# Mutating an antibody against a Prochlorococcus DUF4332 protein

A lysine on one of the target's helices lies between the antibody's heavy and light chains and touches both. The target is a DUF4332 domain-containing protein from Prochlorococcus, and the binder is an antibody Fv. All structures and binding effects here are model predictions, so experiments might show something different.

Target sequence: MNNKSLLKDLPKNFYQEEKILISNNIKTWDSLLSISDEEINHLIYGSLGSVRNLKRLKCIAYFICTLDIQLNEAALLMHSGLISNKAISRLTPQELVQKTGRFERILRTGRIPIIDLKKAHFLIEKAKKTLLDLPKSY

Starting design: VH: QVQLVQSGAEVKKPGASVKVSCKASGYTINRYGLHWVRQAPGQGLEWMGWIITFLGETSYAQKVQGRVTMTADTSTSTAYMDLRSLRSDDTAVYYCARLSSDIIMVVWGQGTTVTVSS VL: DIVMTQTPLSLSVTPGQPASISCKSSQSLQYSRRFTLLYWYLQKPGQPPQLLIYEVSNRFSGVPDRFSGSGSGTDFTLKISRVEAEDVGIYYCMQSLEDSYTFGQGTKVEIK

The predicted pose of the binder on its target:
Amino acid sequence: MNNKSLLKDLPKNFYQEEKILISNNIKTWDSLLSISDEEINHLIYGSLGSVRNLKRLKCIAYFICTLDIQLNEAALLMHSGLISNKAISRLTPQELVQKTGRFERILRTGRIPIIDLKKAHFLIEKAKKTLLDLPKSY
Amino acid sequence: QVQLVQSGAEVKKPGASVKVSCKASGYTINRYGLHWVRQAPGQGLEWMGWIITFLGETSYAQKVQGRVTMTADTSTSTAYMDLRSLRSDDTAVYYCARLSSDIIMVVWGQGTTVTVSS
Amino acid sequence: DIVMTQTPLSLSVTPGQPASISCKSSQSLQYSRRFTLLYWYLQKPGQPPQLLIYEVSNRFSGVPDRFSGSGSGTDFTLKISRVEAEDVGIYYCMQSLEDSYTFGQGTKVEIK
């Protein structure tokens, strides 16, 4: 169970949001995932954080909790324009690698791609599996 | 002007309960989390717990767990700390303190003296 | 619970001289690479506490720059470069790393 993973060491563009979440005792990805849009608005009120950035972090939390992946992998998916497990489930492994690899090249990281074909296959199958459980509502 | 105004001093006997109020003016009580901190005579500060109404969450210090309840009434903009089964070592000044959106315990109430004596 | 130990517990300072207060925690207060959850409060006589320093070294709005905080891990220091009469009171460090927040014992600062 990785949805209890600590929410920390966020990318620099989420610095204000990390402060807000810590101050409000939202310190795990699963606790952030449970936050409603109304609660996001309350958290941001009177602060330097943004509603958009908290929603992006909630998307990251969704991927971490449902796909059992690391922060850097979840952030890469989100920044590559993949905002749901449904979107991932519709791709081939090659398409997923291509989308995430394109974004990594734009960032000019110079690192070995985080998501290779083997990883992409597992992510797509995991995403399909989560959709079978989708009918539950909160 | 943001202020937290607390209820007046209380004198209680051991075994009784006390309910301290903390009324917010200048903002709505459910906008920010609220901490409760107490200070026994001549002693340091002791954190008792917090309530974040808009998240539906409370947390209590272990020392008072089971004896304390923290609530808020948004219609009156008032938070409450209810401490039960009072003992003489609960004699203290009780403070409420509001967090800012990203900094904890920024705005403090004036304090409420609770004296527990037989 | 994280134990916060302050030294000294009492400090008598000639006006205009520096003061230094140590706070040691029983475990690291580092939450992340960017955030260490250590705070300093001042309680002036007859008043509720007021925030001086948040997250080790950040002065809260309106706090004079003669106050500075430093440290990392388990060892933290509050410095007052030139103590003034209005600085009299009890100084507390506090941690918010765990759900059960704790204060140091306090350091009483007085003028000689």

Numbering runs sequentially along each chain, not by an antibody convention. Binder residues are marked heavy or light, and all others, including that lysine, K19, belong to the target. Each mutant is made from the running best and compared with it.

## The K19 helix and the loop before it

Is heavy D102Y expected to enhance or reduce affinity? It is expected to do neither, and the starting design remains the running best. In CDR-H3, the aspartate rests against target K19 and I20 and hydrogen-bonds through its backbone to S23. Tyrosine preserves all of this and also reaches S47, but the extra contact brings no apparent net gain.

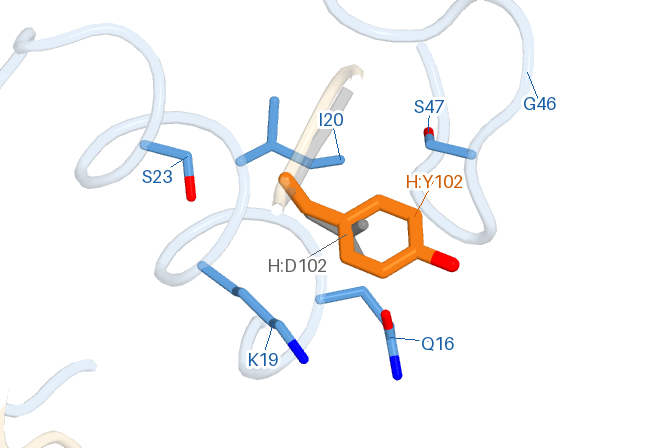
Heavy D102Y is shown near target K19, I20, S23 and S47, with the old side chain gray, the new one orange and target residues blue. Only one of the repeated predictions is pictured each time, with dashes for its possible hydrogen bonds; a bond that most other predictions lack is treated as absent in the text.

Suppose you are deciding whether to order light S32D: does it bind better or worse than the running best? Worse; predicted binding drops. The CDR-L1 serine lies against target D9 and hydrogen-bonds to E18. The mutant cannot be placed reliably on the target, so its contacts are unknown, though repulsion between the new carboxylate and those acidic neighbours is a plausible cause.

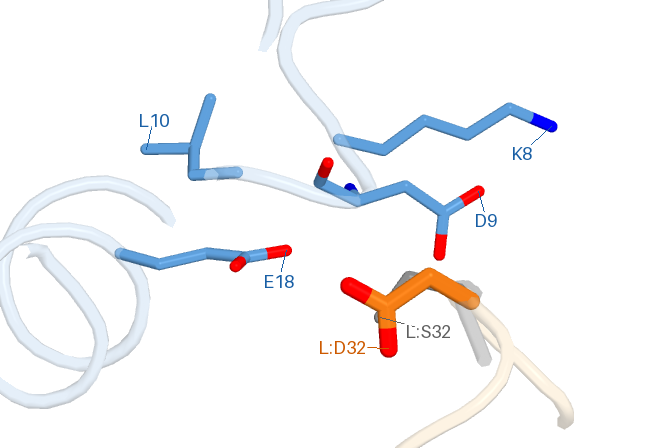
Light S32D is laid onto the earlier design's pose, beside target K8, D9, L10 and E18.

How would you characterise the effect of light Y54Q? It is favourable: computed binding improves, and the mutation is carried forward. This framework position only grazes target K19, whether it holds tyrosine or glutamine, so the contacts do not explain the gain.

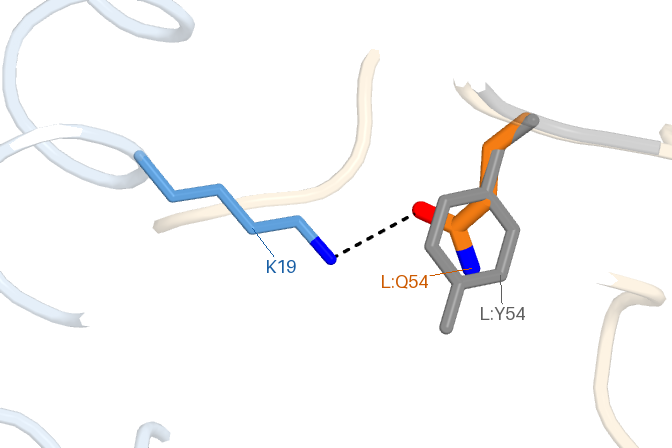
Light Y54Q is shown with target K19.

## CDR-H2 and CDR-L1

Should heavy E57R raise or lower affinity? It is expected to raise it, and this mutant becomes the running best. The CDR-H2 glutamate has no lasting contact with the target, whereas arginine hydrogen-bonds to S34 and to the backbone of S31. Nearby, heavy W50 gains contact with target N24, and heavy L55 with target I35. Arginine's reach and hydrogen-bond donors probably let it engage a polar patch that glutamate leaves unused.

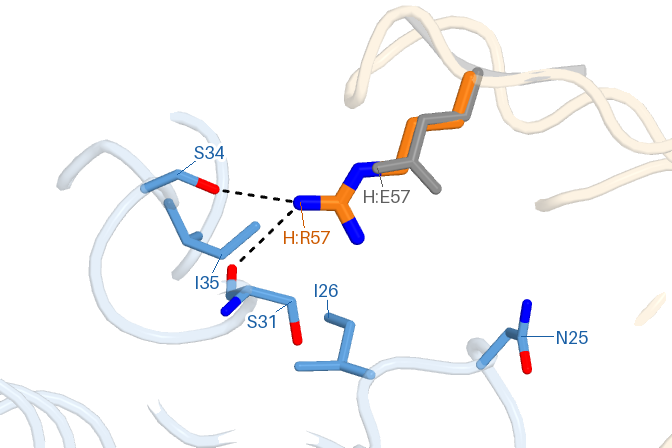
Heavy E57R is shown with target N25, I26, S31, S34 and I35.

Would light S32N bind better or worse than the running best? Worse, by prediction, so serine stays. Asparagine keeps the hydrogen bond to target E18 but lies against K8 instead of D9. Meanwhile light Y31 loses its contact with target K8, and heavy L99 loses target S23 and N24. Since asparagine is neutral, charge cannot account for both results at this position, and the site may simply prefer a smaller side chain.

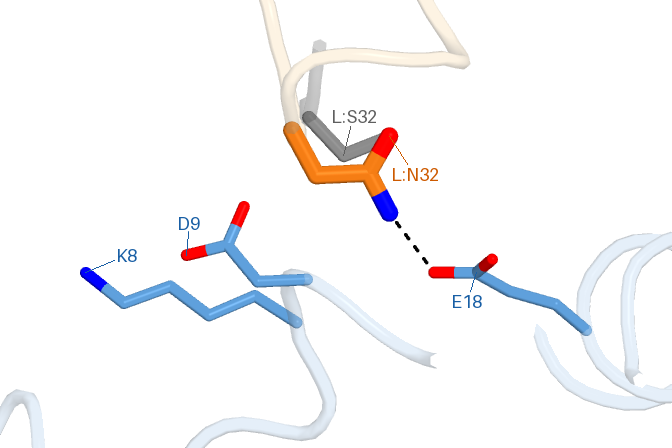
Light S32N is shown beside target K8, D9 and E18.

What does light R34N do to binding? Modelled binding is unaltered, and the mutation is not kept. In the running best, this CDR-L1 arginine hydrogen-bonds to the backbone of target L10, lies along K12 and Y15, and forms a salt bridge with E18. Asparagine retains only Y15. Elsewhere, light S32 picks up target K8 and heavy L55 loses target I35. The arginine's polar contacts seem to add little, perhaps because water competes for them.

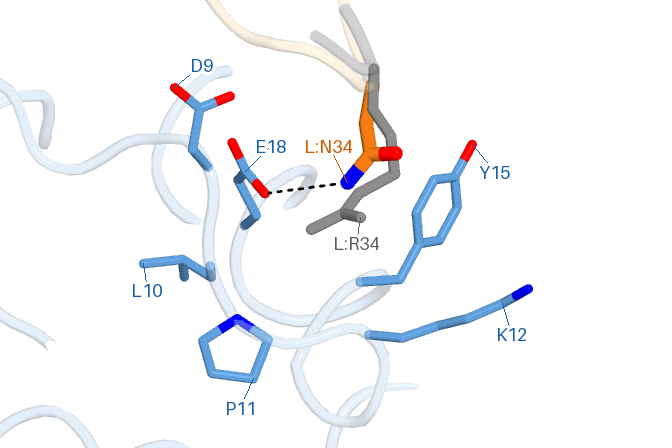
Light R34N is shown with target L10, K12, Y15 and E18.

## Along the helix from Y15 to N25

Is heavy L99N expected to enhance or reduce affinity? It is expected to enhance it, and it joins the running best. The CDR-H3 leucine sits against target S23 and N24, while asparagine hydrogen-bonds to the S23 backbone. The gain comes even though heavy F54 loses contact with target E39, and heavy L55 with target I35. An amide likely suits this polar spot because it can satisfy a backbone group that leucine can only cover.

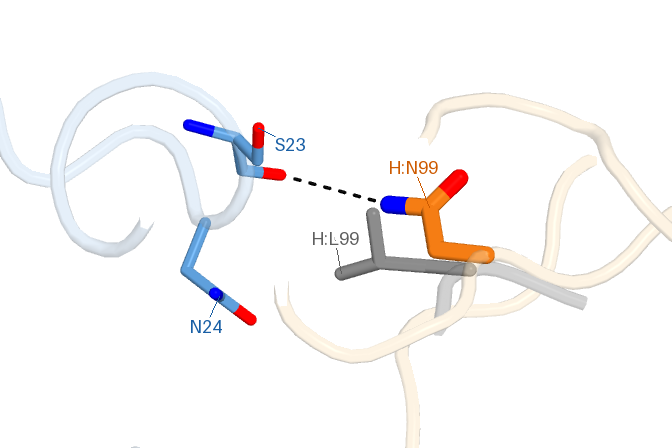
Heavy L99N is shown beside target S23 and N24.

If you ordered light R34K, should you expect better or worse binding? Neither; it is predicted to be about the same, and arginine stays. Lysine keeps the contacts with target K12 and Y15 but gives up the hydrogen bond to the L10 backbone. As with asparagine, that bond appears dispensable. Contact with Y15 is what all three side chains share.

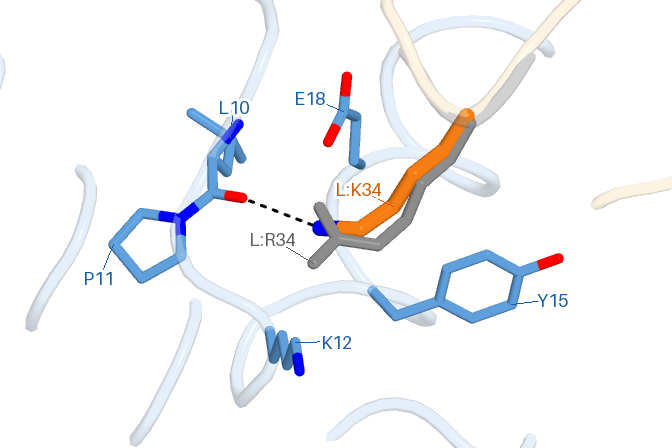
Light R34K is shown near target L10, K12, Y15 and E18.

How would you describe the effect of heavy I103V? It is neutral: computed binding does not change, and the running best stands. Both isoleucine and valine merely brush target S23, so trimming this CDR-H3 side chain probably removes little from the interface.

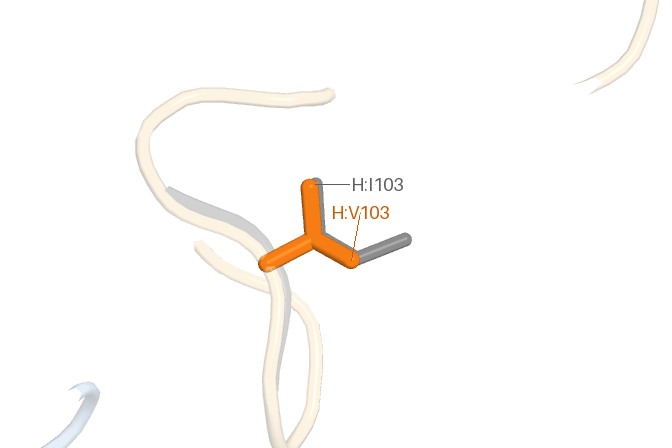
Heavy I103V is shown with no target residue close enough to be drawn.

Should light D99Q strengthen or weaken binding? It is expected to do neither, and aspartate is retained. In this comparison the CDR-L3 residue is only just in reach of target N25, before and after. Its negative charge therefore seems unimportant.

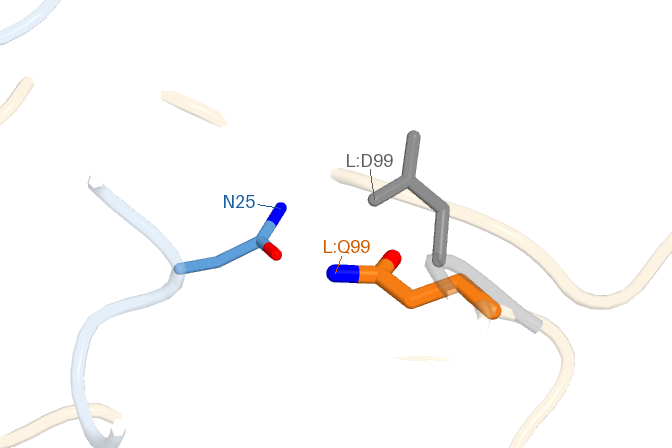
Light D99Q is shown with target N25.

## The helix carrying H42 and L43

Would heavy F54L bind better or worse than the running best? Worse; modelled binding drops, and phenylalanine stays. Its ring extends from CDR-H2 onto target H42 and L43. Leucine keeps H42 and touches E39 but loses L43. Being hydrophobic is apparently not enough here, and the broad aromatic ring probably covers this patch better than a shorter, branched side chain.

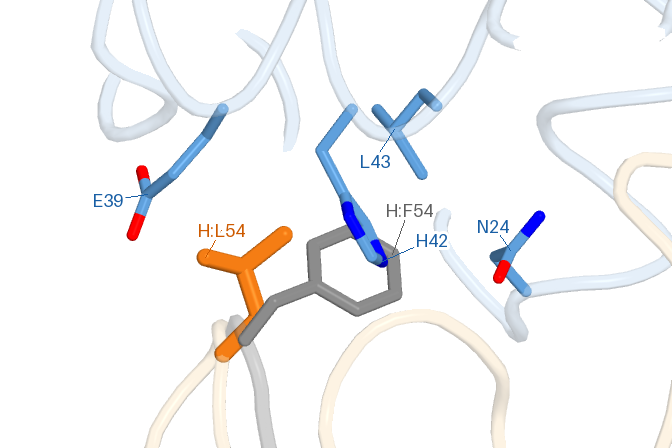
Heavy F54L is shown with target N24, E39, H42 and L43.

## Around K19 and S23

What is the effect of heavy D102R? It is unfavourable: predicted binding suffers, and the mutation is dropped. In the current running best, the aspartate forms a salt bridge with target K19, besides resting on K19 and I20 and bonding through its backbone to S23. Arginine keeps everything except the salt bridge. Light E55 pairs with target K19 instead, and light R34 loses target K12. Replacing an attractive charge with a repulsive one beside the lysine likely costs more than the new pairing returns.

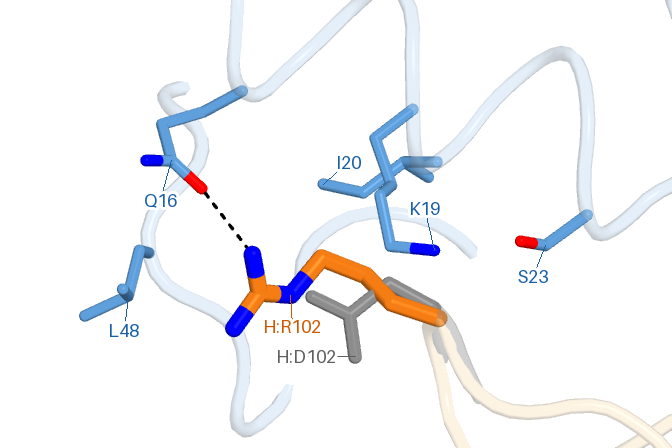
Heavy D102R is shown near target Q16, K19, I20 and S23.

On this running best, is heavy D102Y expected to enhance or reduce affinity? It is expected to reduce it, so aspartate stays. Tyrosine holds the contacts with target K19, I20 and S23 but cannot form the salt bridge. The same mutation is neutral in the starting design, where the aspartate shows no such bridge and tyrosine also reaches S47. The difference suggests that a residue's value depends on the design around it.

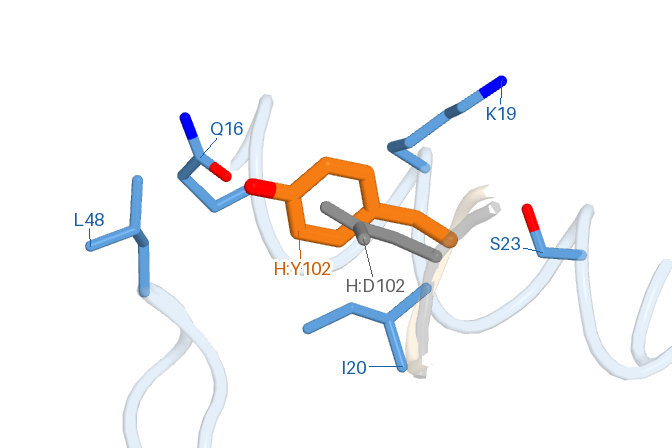
Heavy D102Y is shown with target Q16, K19, I20, S23 and L48.

Suppose you are considering light E55W: does it bind better or worse? Better; predicted binding improves, and this mutant becomes the running best. The CDR-L2 glutamate makes only glancing contact with target K19 at this stage, whereas tryptophan settles against it. Light R34 also regains its salt bridge with target E18. With heavy D102 already matching the lysine's charge, a ring against the lysine's hydrocarbon stem may be worth more than another acid.

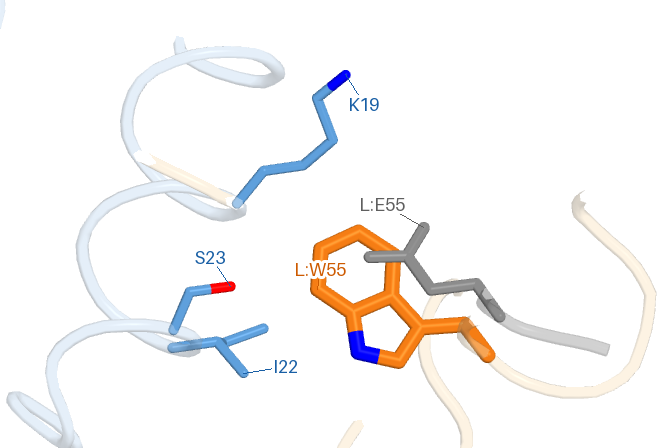
Light E55W is shown beside target K19, I22 and S23.

How would you characterise heavy N99F? It is unfavourable: computed binding suffers, and asparagine is kept. Phenylalanine lies against target S23 and N24, as leucine does, and forfeits the hydrogen bond to the S23 backbone. Light Y101 gains a hydrogen bond to target N25 while light D99 loses its own, and heavy W50 loses target N24. Both nonpolar residues tried here rank below asparagine, which supports the idea that this spot rewards a hydrogen bond.

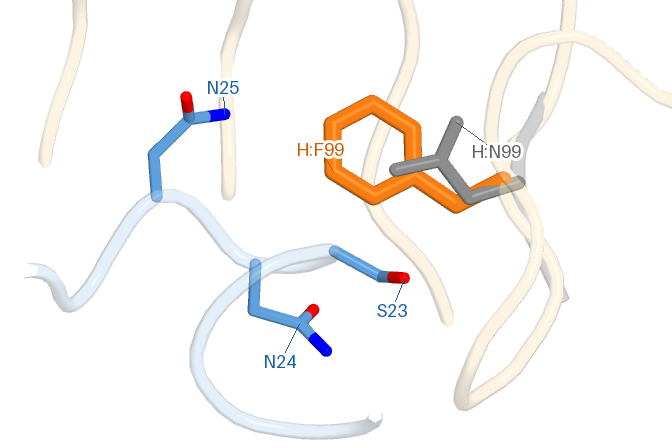
Heavy N99F is shown with target S23, N24 and N25.

## The whole interface

The best design overall carries heavy E57R and L99N together with light Y54Q and E55W. It is predicted to bind far better than the starting design, and its interface is modelled with confidence.

Final design: VH: QVQLVQSGAEVKKPGASVKVSCKASGYTINRYGLHWVRQAPGQGLEWMGWIITFLGRTSYAQKVQGRVTMTADTSTSTAYMDLRSLRSDDTAVYYCARNSSDIIMVVWGQGTTVTVSS VL: DIVMTQTPLSLSVTPGQPASISCKSSQSLQYSRRFTLLYWYLQKPGQPPQLLIQWVSNRFSGVPDRFSGSGSGTDFTLKISRVEAEDVGIYYCMQSLEDSYTFGQGTKVEIK

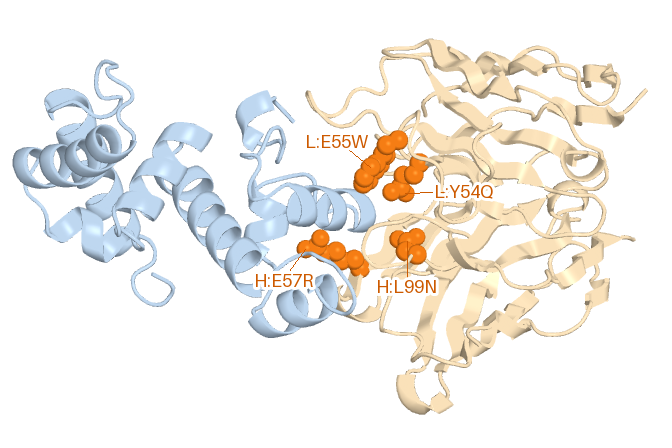
The whole final complex is shown with the target pale blue, the binder pale orange and the side chains that differ from the start as orange spheres.

Around target K19, the predictions favour an acid at heavy 102 to meet the charge and a tryptophan at light 55 to lie against the side chain. They also prefer glutamine to tyrosine at light 54, for no evident structural reason. The target's polar patches favour hydrogen-bonding partners: asparagine at heavy 99 for the S23 backbone, and arginine at heavy 57 for S31 and S34. Target H42 and L43 favour an aromatic ring at heavy 54.

In CDR-L1, a small serine is preferred at light 32, while light 34 tolerates arginine, lysine or asparagine. Light Y31 and F35 make broad aromatic contacts, including with target I22, though no mutant tests them. The predictions argue against aspartate or asparagine at light 32, leucine at heavy 54, bulky nonpolar residues at heavy 99, and giving up the acid at heavy 102 once it pairs with target K19.